# Fitting a helical minibinder to a Rheinheimera DUF3019 protein

The surface this binder covers is a stretch of strands and neighbouring loops on a DUF3019 domain-containing protein from Rheinheimera, mixing hydrophobic side chains, exposed backbone and charged residues. The binder has 75 residues and meets it with two helices. All structures and binding outcomes here are computed predictions, not measurements.

Target sequence: MMVRPGILMFTVPTLLFPLAVRAQTQLQLQLVPHICVVTEREPECNTEVKLLITGGEPQEVCVLDHDNRPDCRQHQPPAQTEINLQIHTKTNLAVQVTSRQGQPLAKTQLQLVQFQGALKRHKRGYLWNML

Starting binder: HLSREEIRRMIRILKRMIRMAFNFLEELAEAYAAALEEGPSEEVEEEYYETREMTLKFIQKLIKAIEELEVELQQ

Predicted starting complex, target first:
């Protein structure tokens, strides 16, 4: 389960302490960026994202790349593990981290947001809220 | 070696730039619609979509920069 500050300005101080309480036995995943803007003319997200892995136990962690080949690293907390992923998707994309044996450890999601221009301005408001 | 307050200021500036870029895209779309009233033009259409594409790629880079700075604030 990815932990992100959900409300940009008002709740950031409130969220600092839940991370300390949630225990260090779980991996935490972040995508940077976690959103990709697409359009009707270019509906596919083609971008590079950085997967950040923190917390949990020292262990080998793997994620599938765009060719469905595992990209594995030795994760040594408290050091952060960074994996660059090339993304090609037309829909929201689940990114799952597994052990070397294939056991699921954690997952996160890349969100696609469609820019629709002036006629669909409520979708633009959605992007403002995510910022 | 930016301070935390400098990072927060940079994030605010980048978010403002994104808002301005989306406003520019709206104005660009309105200008294109007005140009089409003079009749279709392959040259105008090409310039419109090229400019639009460049602006959206710029927005995506700003989003990435903001999220990288947000990660730095978590440290």
């Amino acid at each position: 389960m990815m932990v992100r500050p959900g409300i940009l300005m008002f709740t950031v101080p409130t969220l600092l302490f839940p991370l300390a309480v949630r225990a260090q036995t779980q991996l935490q995943l972040q995508l940077v960026p976690h959103i990709c803007v697409v359009t009707e003319r270019e509906p596919e997200c083609n971008t590079e994202v950085k997967l950040l892995i923190t917390g949990g136990e020292p262990q080998e962690v793997c994620v599938l790349d765009h060719d469905n080949r595992p990209d594995c690293r030795q994760h040594q907390p408290p050091a952060q593990t960074e994996i660059n992923l090339q993304i090609h998707t037309k829909t929201n994309l689940a990114v799952q981290v597994t052990s070397r044996q294939g056991q699921p450890l954690a997952k996160t999601q890349l969100q696609l947001v469609q820019f629709q221009g002036a006629l669909k301005r409520h979708k633009r408001g959605y992007l403002w809220n995510m910022l | 070696h930016l301070s935390r307050e400098e990072i927060r200021r940079m994030i605010r500036i980048l978010k403002r730039m994104i808002r301005m870029a989306f406003n520019f895209l709206e104005e660009l779309a309105e200008a294109y619609a007005a140009a089409l009233e003079e009749g279709p033009s392959e040259e105008v259409e090409e310039e419109y979509y090229e400019t639009r594409e460049m602006t959206l790629k710029f927005i995506q880079k700003l989003i990435k920069a903001i999220e990288e700075l947000e990660v730095e604030l978590q440290q």

Each candidate makes one change to the incumbent, meaning the best design so far.

## Helix 1 and the target's C-terminal region

With K15R in place, the binder is predicted to bind better. Lysine on helix 1 hydrogen-bonds to the backbone of target L131, and arginine keeps that bond. Its longer reach and extra donors may suit the backbone better, though the contacts show no difference. K15R joins the incumbent.

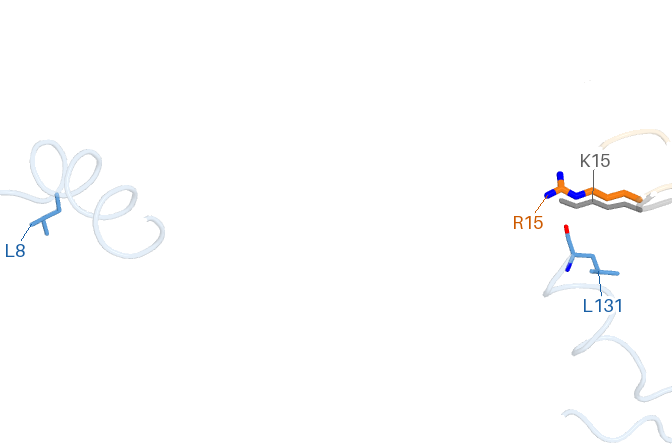
K15R near target L8 and L131, with the old side chain gray, the new one orange and target residues blue. Throughout, dashed lines are the polar contacts of just the one model drawn; the text counts only contacts that most of the models share.

For the Y32W variant, we'd expect much weaker binding than the incumbent's. The tyrosine rests against target L119, whereas tryptophan leaves the complex without a reliable placement. The larger ring may not fit.

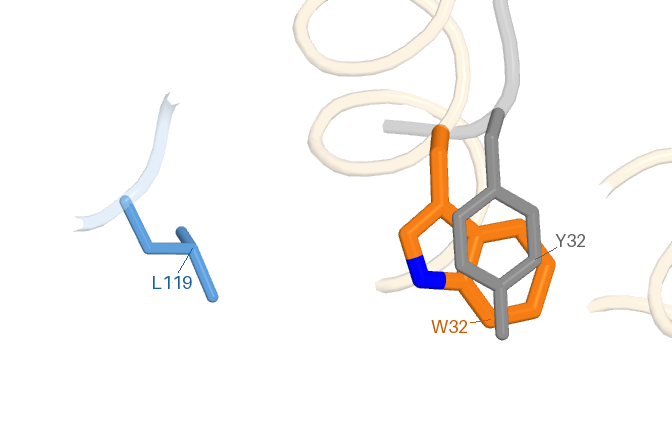
Y32W beside target L119.

E26L seems, in the model, to diminish affinity sharply. This glutamate pairs with target R121 and R124 in the starting design and lies against target A118 and H122 in the incumbent. Leucine gives no trustworthy arrangement, perhaps because a greasy side chain suits these basic surroundings poorly.

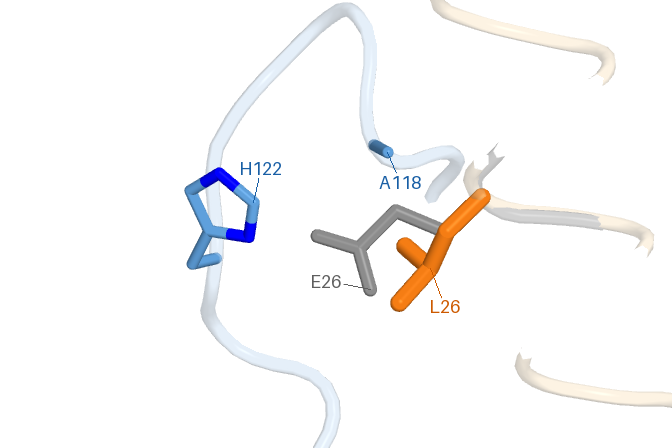
E26L overlaid on the earlier design's pose, with target A118 and H122.

## Backbone contacts and loop edges

In the Q60N variant, the predicted association is far weaker than in the incumbent. Glutamine on helix 2 hydrogen-bonds to the backbone of target I35 and V37, and with asparagine the docking becomes uncertain. The same amide, one carbon shorter, probably cannot reach the strand.

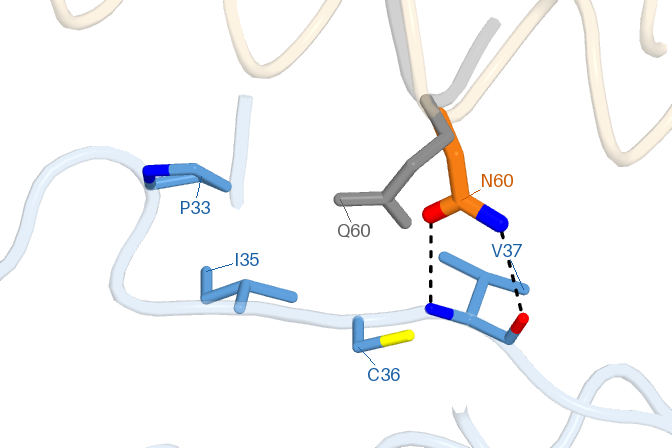
Q60N with target P33, I35, C36 and V37.

R15Q makes predicted binding weaker. The hydrogen bond to the backbone of target L131 disappears, and glutamine finds no lasting partner. Being polar is apparently insufficient here without length or positive charge.

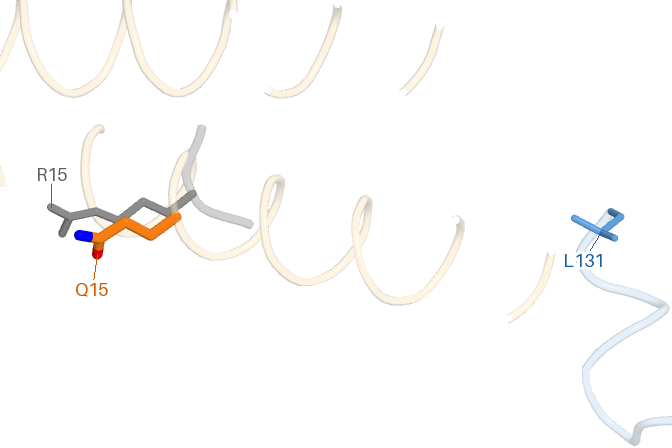
R15Q near target L131.

Incorporating Y49I is expected to reduce affinity. Both residues touch target R41 from helix 2, but the binder shifts. Its L56 gains target T39, while its F22 and E53 lose contact with target L127 and E42, respectively. A flat ring likely supports the arginine better than a short, branched side chain does.

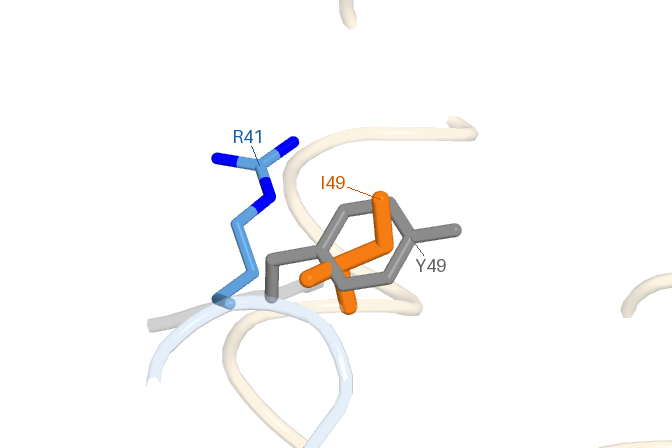
Y49I beside target R41.

With R19V in place, the modelled binder holds the target less well. Arginine and valine both touch target W128, so the contacts alone don't explain this. Arginine can lie along an aromatic face and offer a cation–π interaction, which valine cannot.

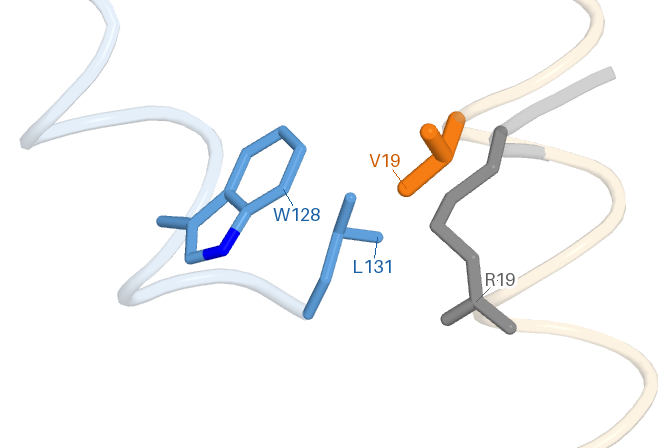
R19V with target W128 and L131.

For the R15W variant, we'd expect binding well below the incumbent's. Arginine's bond to the backbone of target L131 gives way to a complex with no dependable orientation. Together with lysine and glutamine, this suggests a preference for a long, flexible, positive side chain.

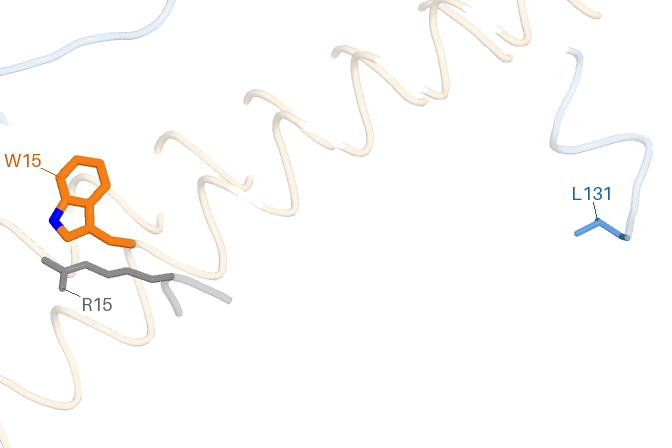
R15W near target L131.

A29S seems to lower predicted affinity. Alanine on helix 1 only grazes target A118, as does serine. The contacts offer no clear cause, though the added hydroxyl may be awkward so close to the loop.

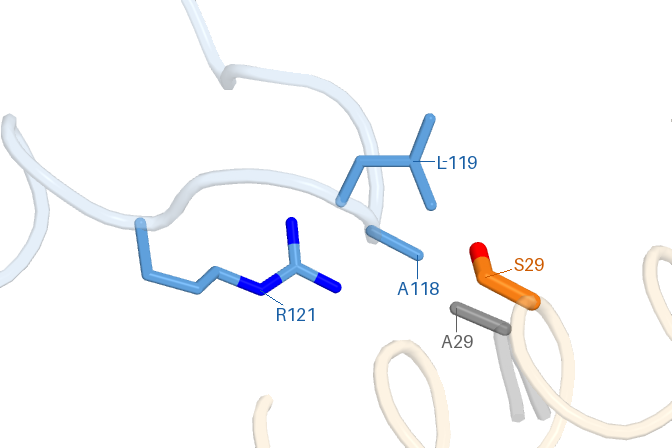
A29S with target A118, L119 and R121.

## Along the target's strands and adjoining loops

In the E67V variant, the computed interaction is much weaker than in the incumbent. Glutamate on helix 2 sits against target P33 and H34, hydrogen-bonding to both the backbone and side chain of that histidine. Valine's side chain can make neither bond, which probably explains why no credible binding position emerges.

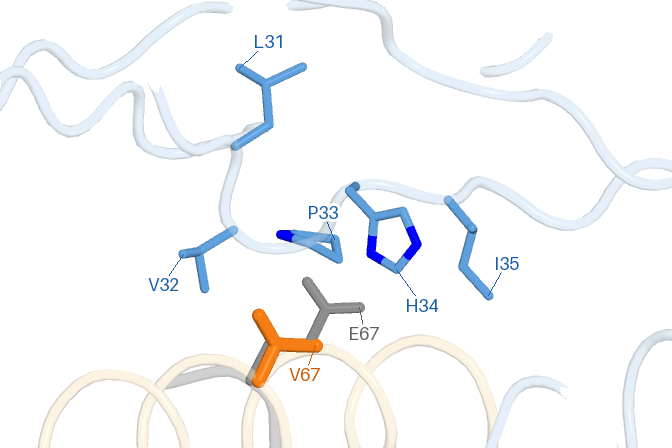
E67V overlaid on the earlier design's pose, with target L31 through I35.

Q74Y makes modelled binding weaker. Glutamine near the end of helix 2 brushes target Q30, while tyrosine keeps no consistent contact. Binder F22 also loses target L127, hinting at an effect beyond the changed position.

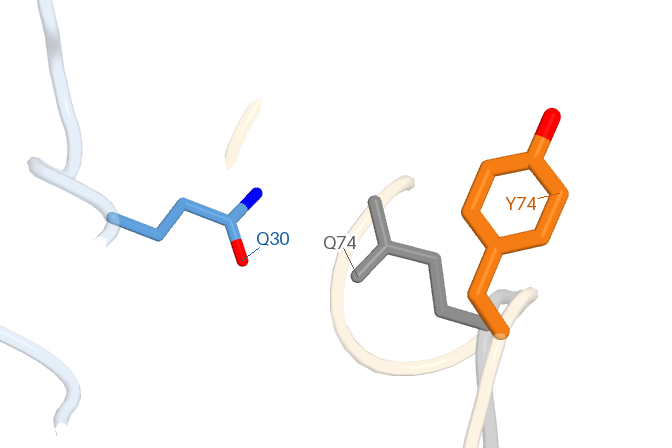
Q74Y near target Q30.

Incorporating E26S is predicted to reduce affinity. Glutamate's contact with target A118 and H122 shrinks to a glancing touch on A118. Serine costs less than leucine did, suggesting that polarity helps but cannot replace the acid's reach and charge.

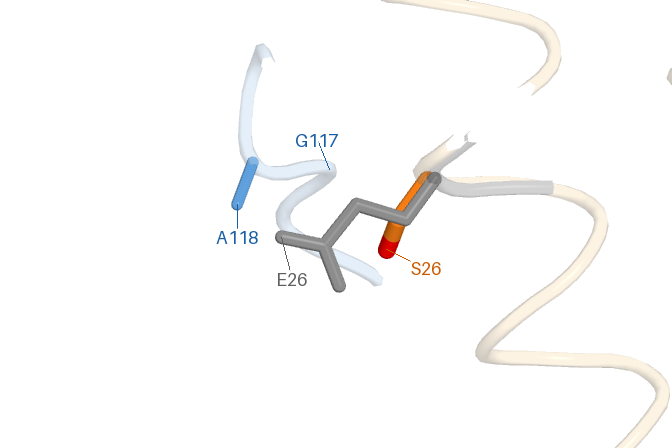
E26S with target G117 and A118, the old binder overlaid on the new pose.

With K64T in place, predicted binding is far better. Both side chains meet target P33 from helix 2, and the new contacts appear on helix 1. Binder N23 gains a hydrogen bond to target R124, and binder A29 settles against target A118. Compact threonine may let the whole binder seat more closely. The incumbent now carries K15R+K64T.

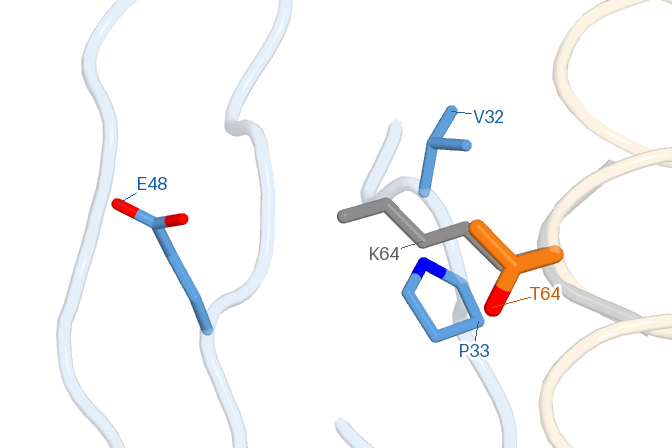
K64T with target V32, P33 and E48.

## Around target F115 and R124

For the L25M variant, we'd expect far weaker binding than the incumbent's. Methionine still touches target F115, as leucine does. However, binder N23 loses its hydrogen bond to target R124, binder E26 loses its salt bridge to that arginine, and binder Q74 loses a hydrogen bond to target Q30. Leucine's branched shape may set the spacing for these polar contacts.

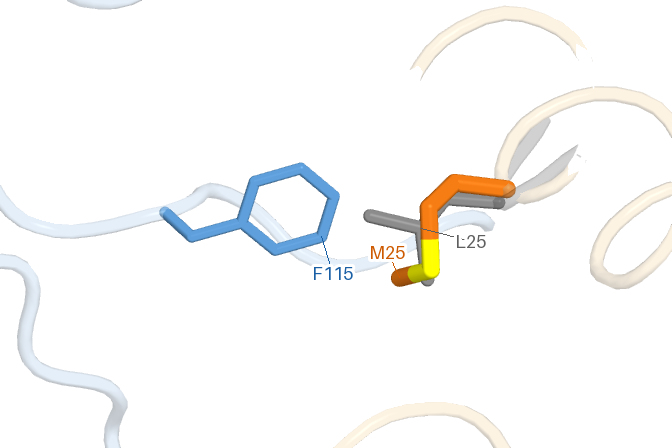
L25M beside target F115.

L56W seems to cut predicted affinity heavily. Leucine meets target F115 from helix 2, and tryptophan leaves the binder's placement unresolved. The bulky ring probably overfills the space around the phenylalanine.

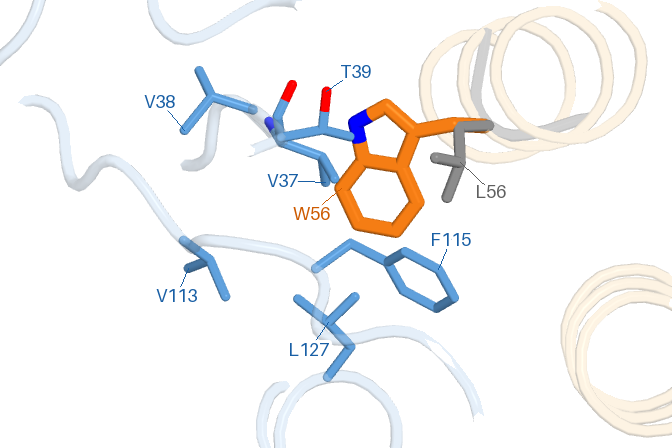
L56W overlaid on the earlier design's pose, with nearby target residues including V37, T39, F115 and L127.

In the N23Q variant, predicted binding is about as strong as in the incumbent. Glutamine drops asparagine's hydrogen bond to target R124 and finds no stable replacement. The contacts from binder A29 to target A118 and from binder Q74 to target Q30 also go, so these appear dispensable here. The incumbent keeps N23.

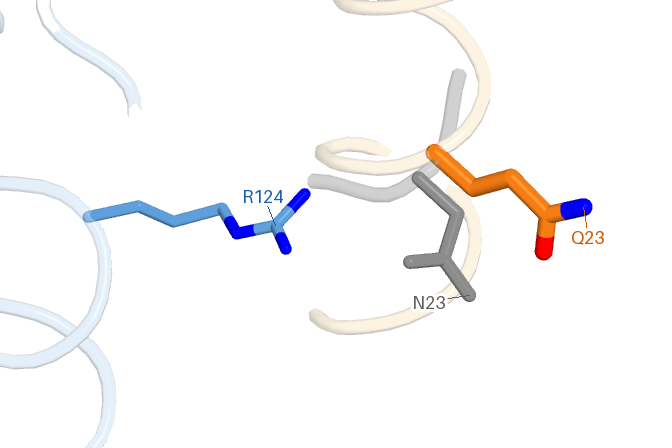
N23Q near target R124.

A29G makes predicted binding stronger. Alanine presses against target A118, while glycine only skims target A118 and L119. Binder N23 and E26 lose their bonds to target R124, and binder R52 comes close to the like-charged target R41, so the contacts don't explain the gain. Given the serine result, less bulk may simply fit this loop better. The incumbent becomes K15R+A29G+K64T.

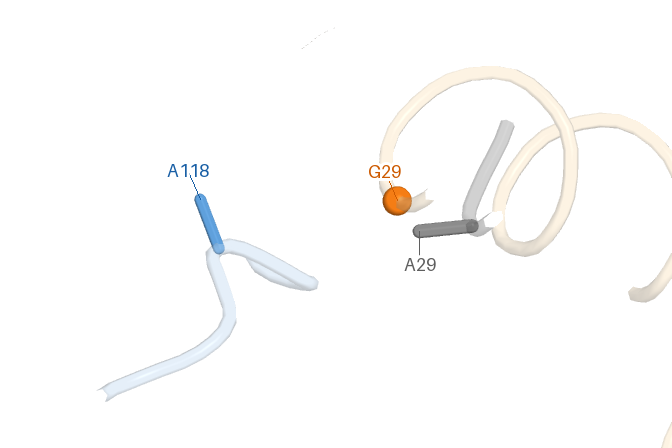
A29G beside target A118.

Incorporating F22Y is expected to reduce affinity greatly. Tyrosine keeps phenylalanine's contact with target F115 and adds target W128, while binder R52 is no longer close to target R41. These differences look harmless and don't account for the loss. One possibility is that the hydroxyl is partly buried without a partner.

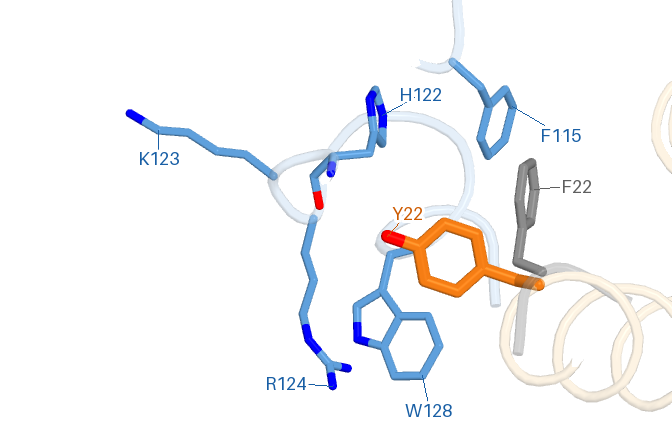
F22Y with target F115, H122, K123, R124 and W128.

## What this surface wants from a binder

The best design is K15R+A29G+K64T. It is predicted to bind far better than the start, and its modelled interface is confident.

Final binder: HLSREEIRRMIRILRRMIRMAFNFLEELGEAYAAALEEGPSEEVEEEYYETREMTLKFIQKLITAIEELEVELQQ

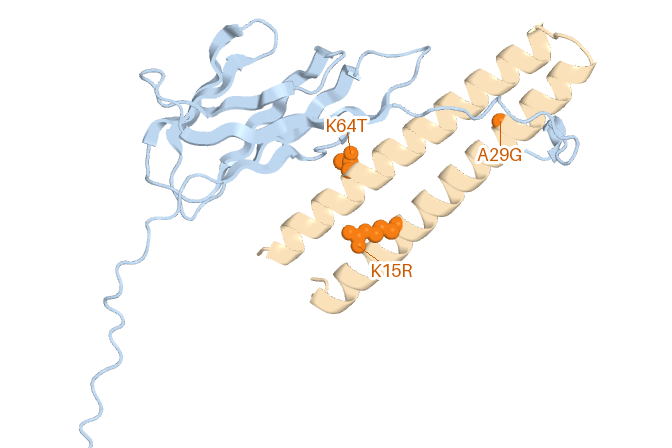
The final complex, with the target pale blue, the binder pale orange and the side chains that differ from the start as orange spheres.

The predictions favor a closely fitted hydrophobic cluster around target F115, built from binder F22, L25 and L56. Even a modest alteration in shape or polarity at positions 22 and 25 is costly, as is extra bulk at 56.

Along helix 2, they favor polar side chains long enough to reach the target's backbone: Q60 for target I35 and V37, and E67 for target H34. Compact T64 is preferred over lysine beside target P33, and aromatic Y49 over isoleucine beside target R41. Binder Q74 hydrogen-bonds to target Q30 and fares better than tyrosine. The final model also pairs binder R52 with target E40 and binder E68 with target K50, and sets binder V71 against target L52, though no candidate tests these.

On helix 1, the predictions favor arginine at 15 and 19, glutamate at 26, glycine at 29 and tyrosine at 32, although none is among the final model's main contacts. Position 23 tolerates either amide. The changes to avoid are tryptophan at 15, 32 or 56, a shorter amide at 60, and a hydrophobic replacement for the acid at 26 or 67.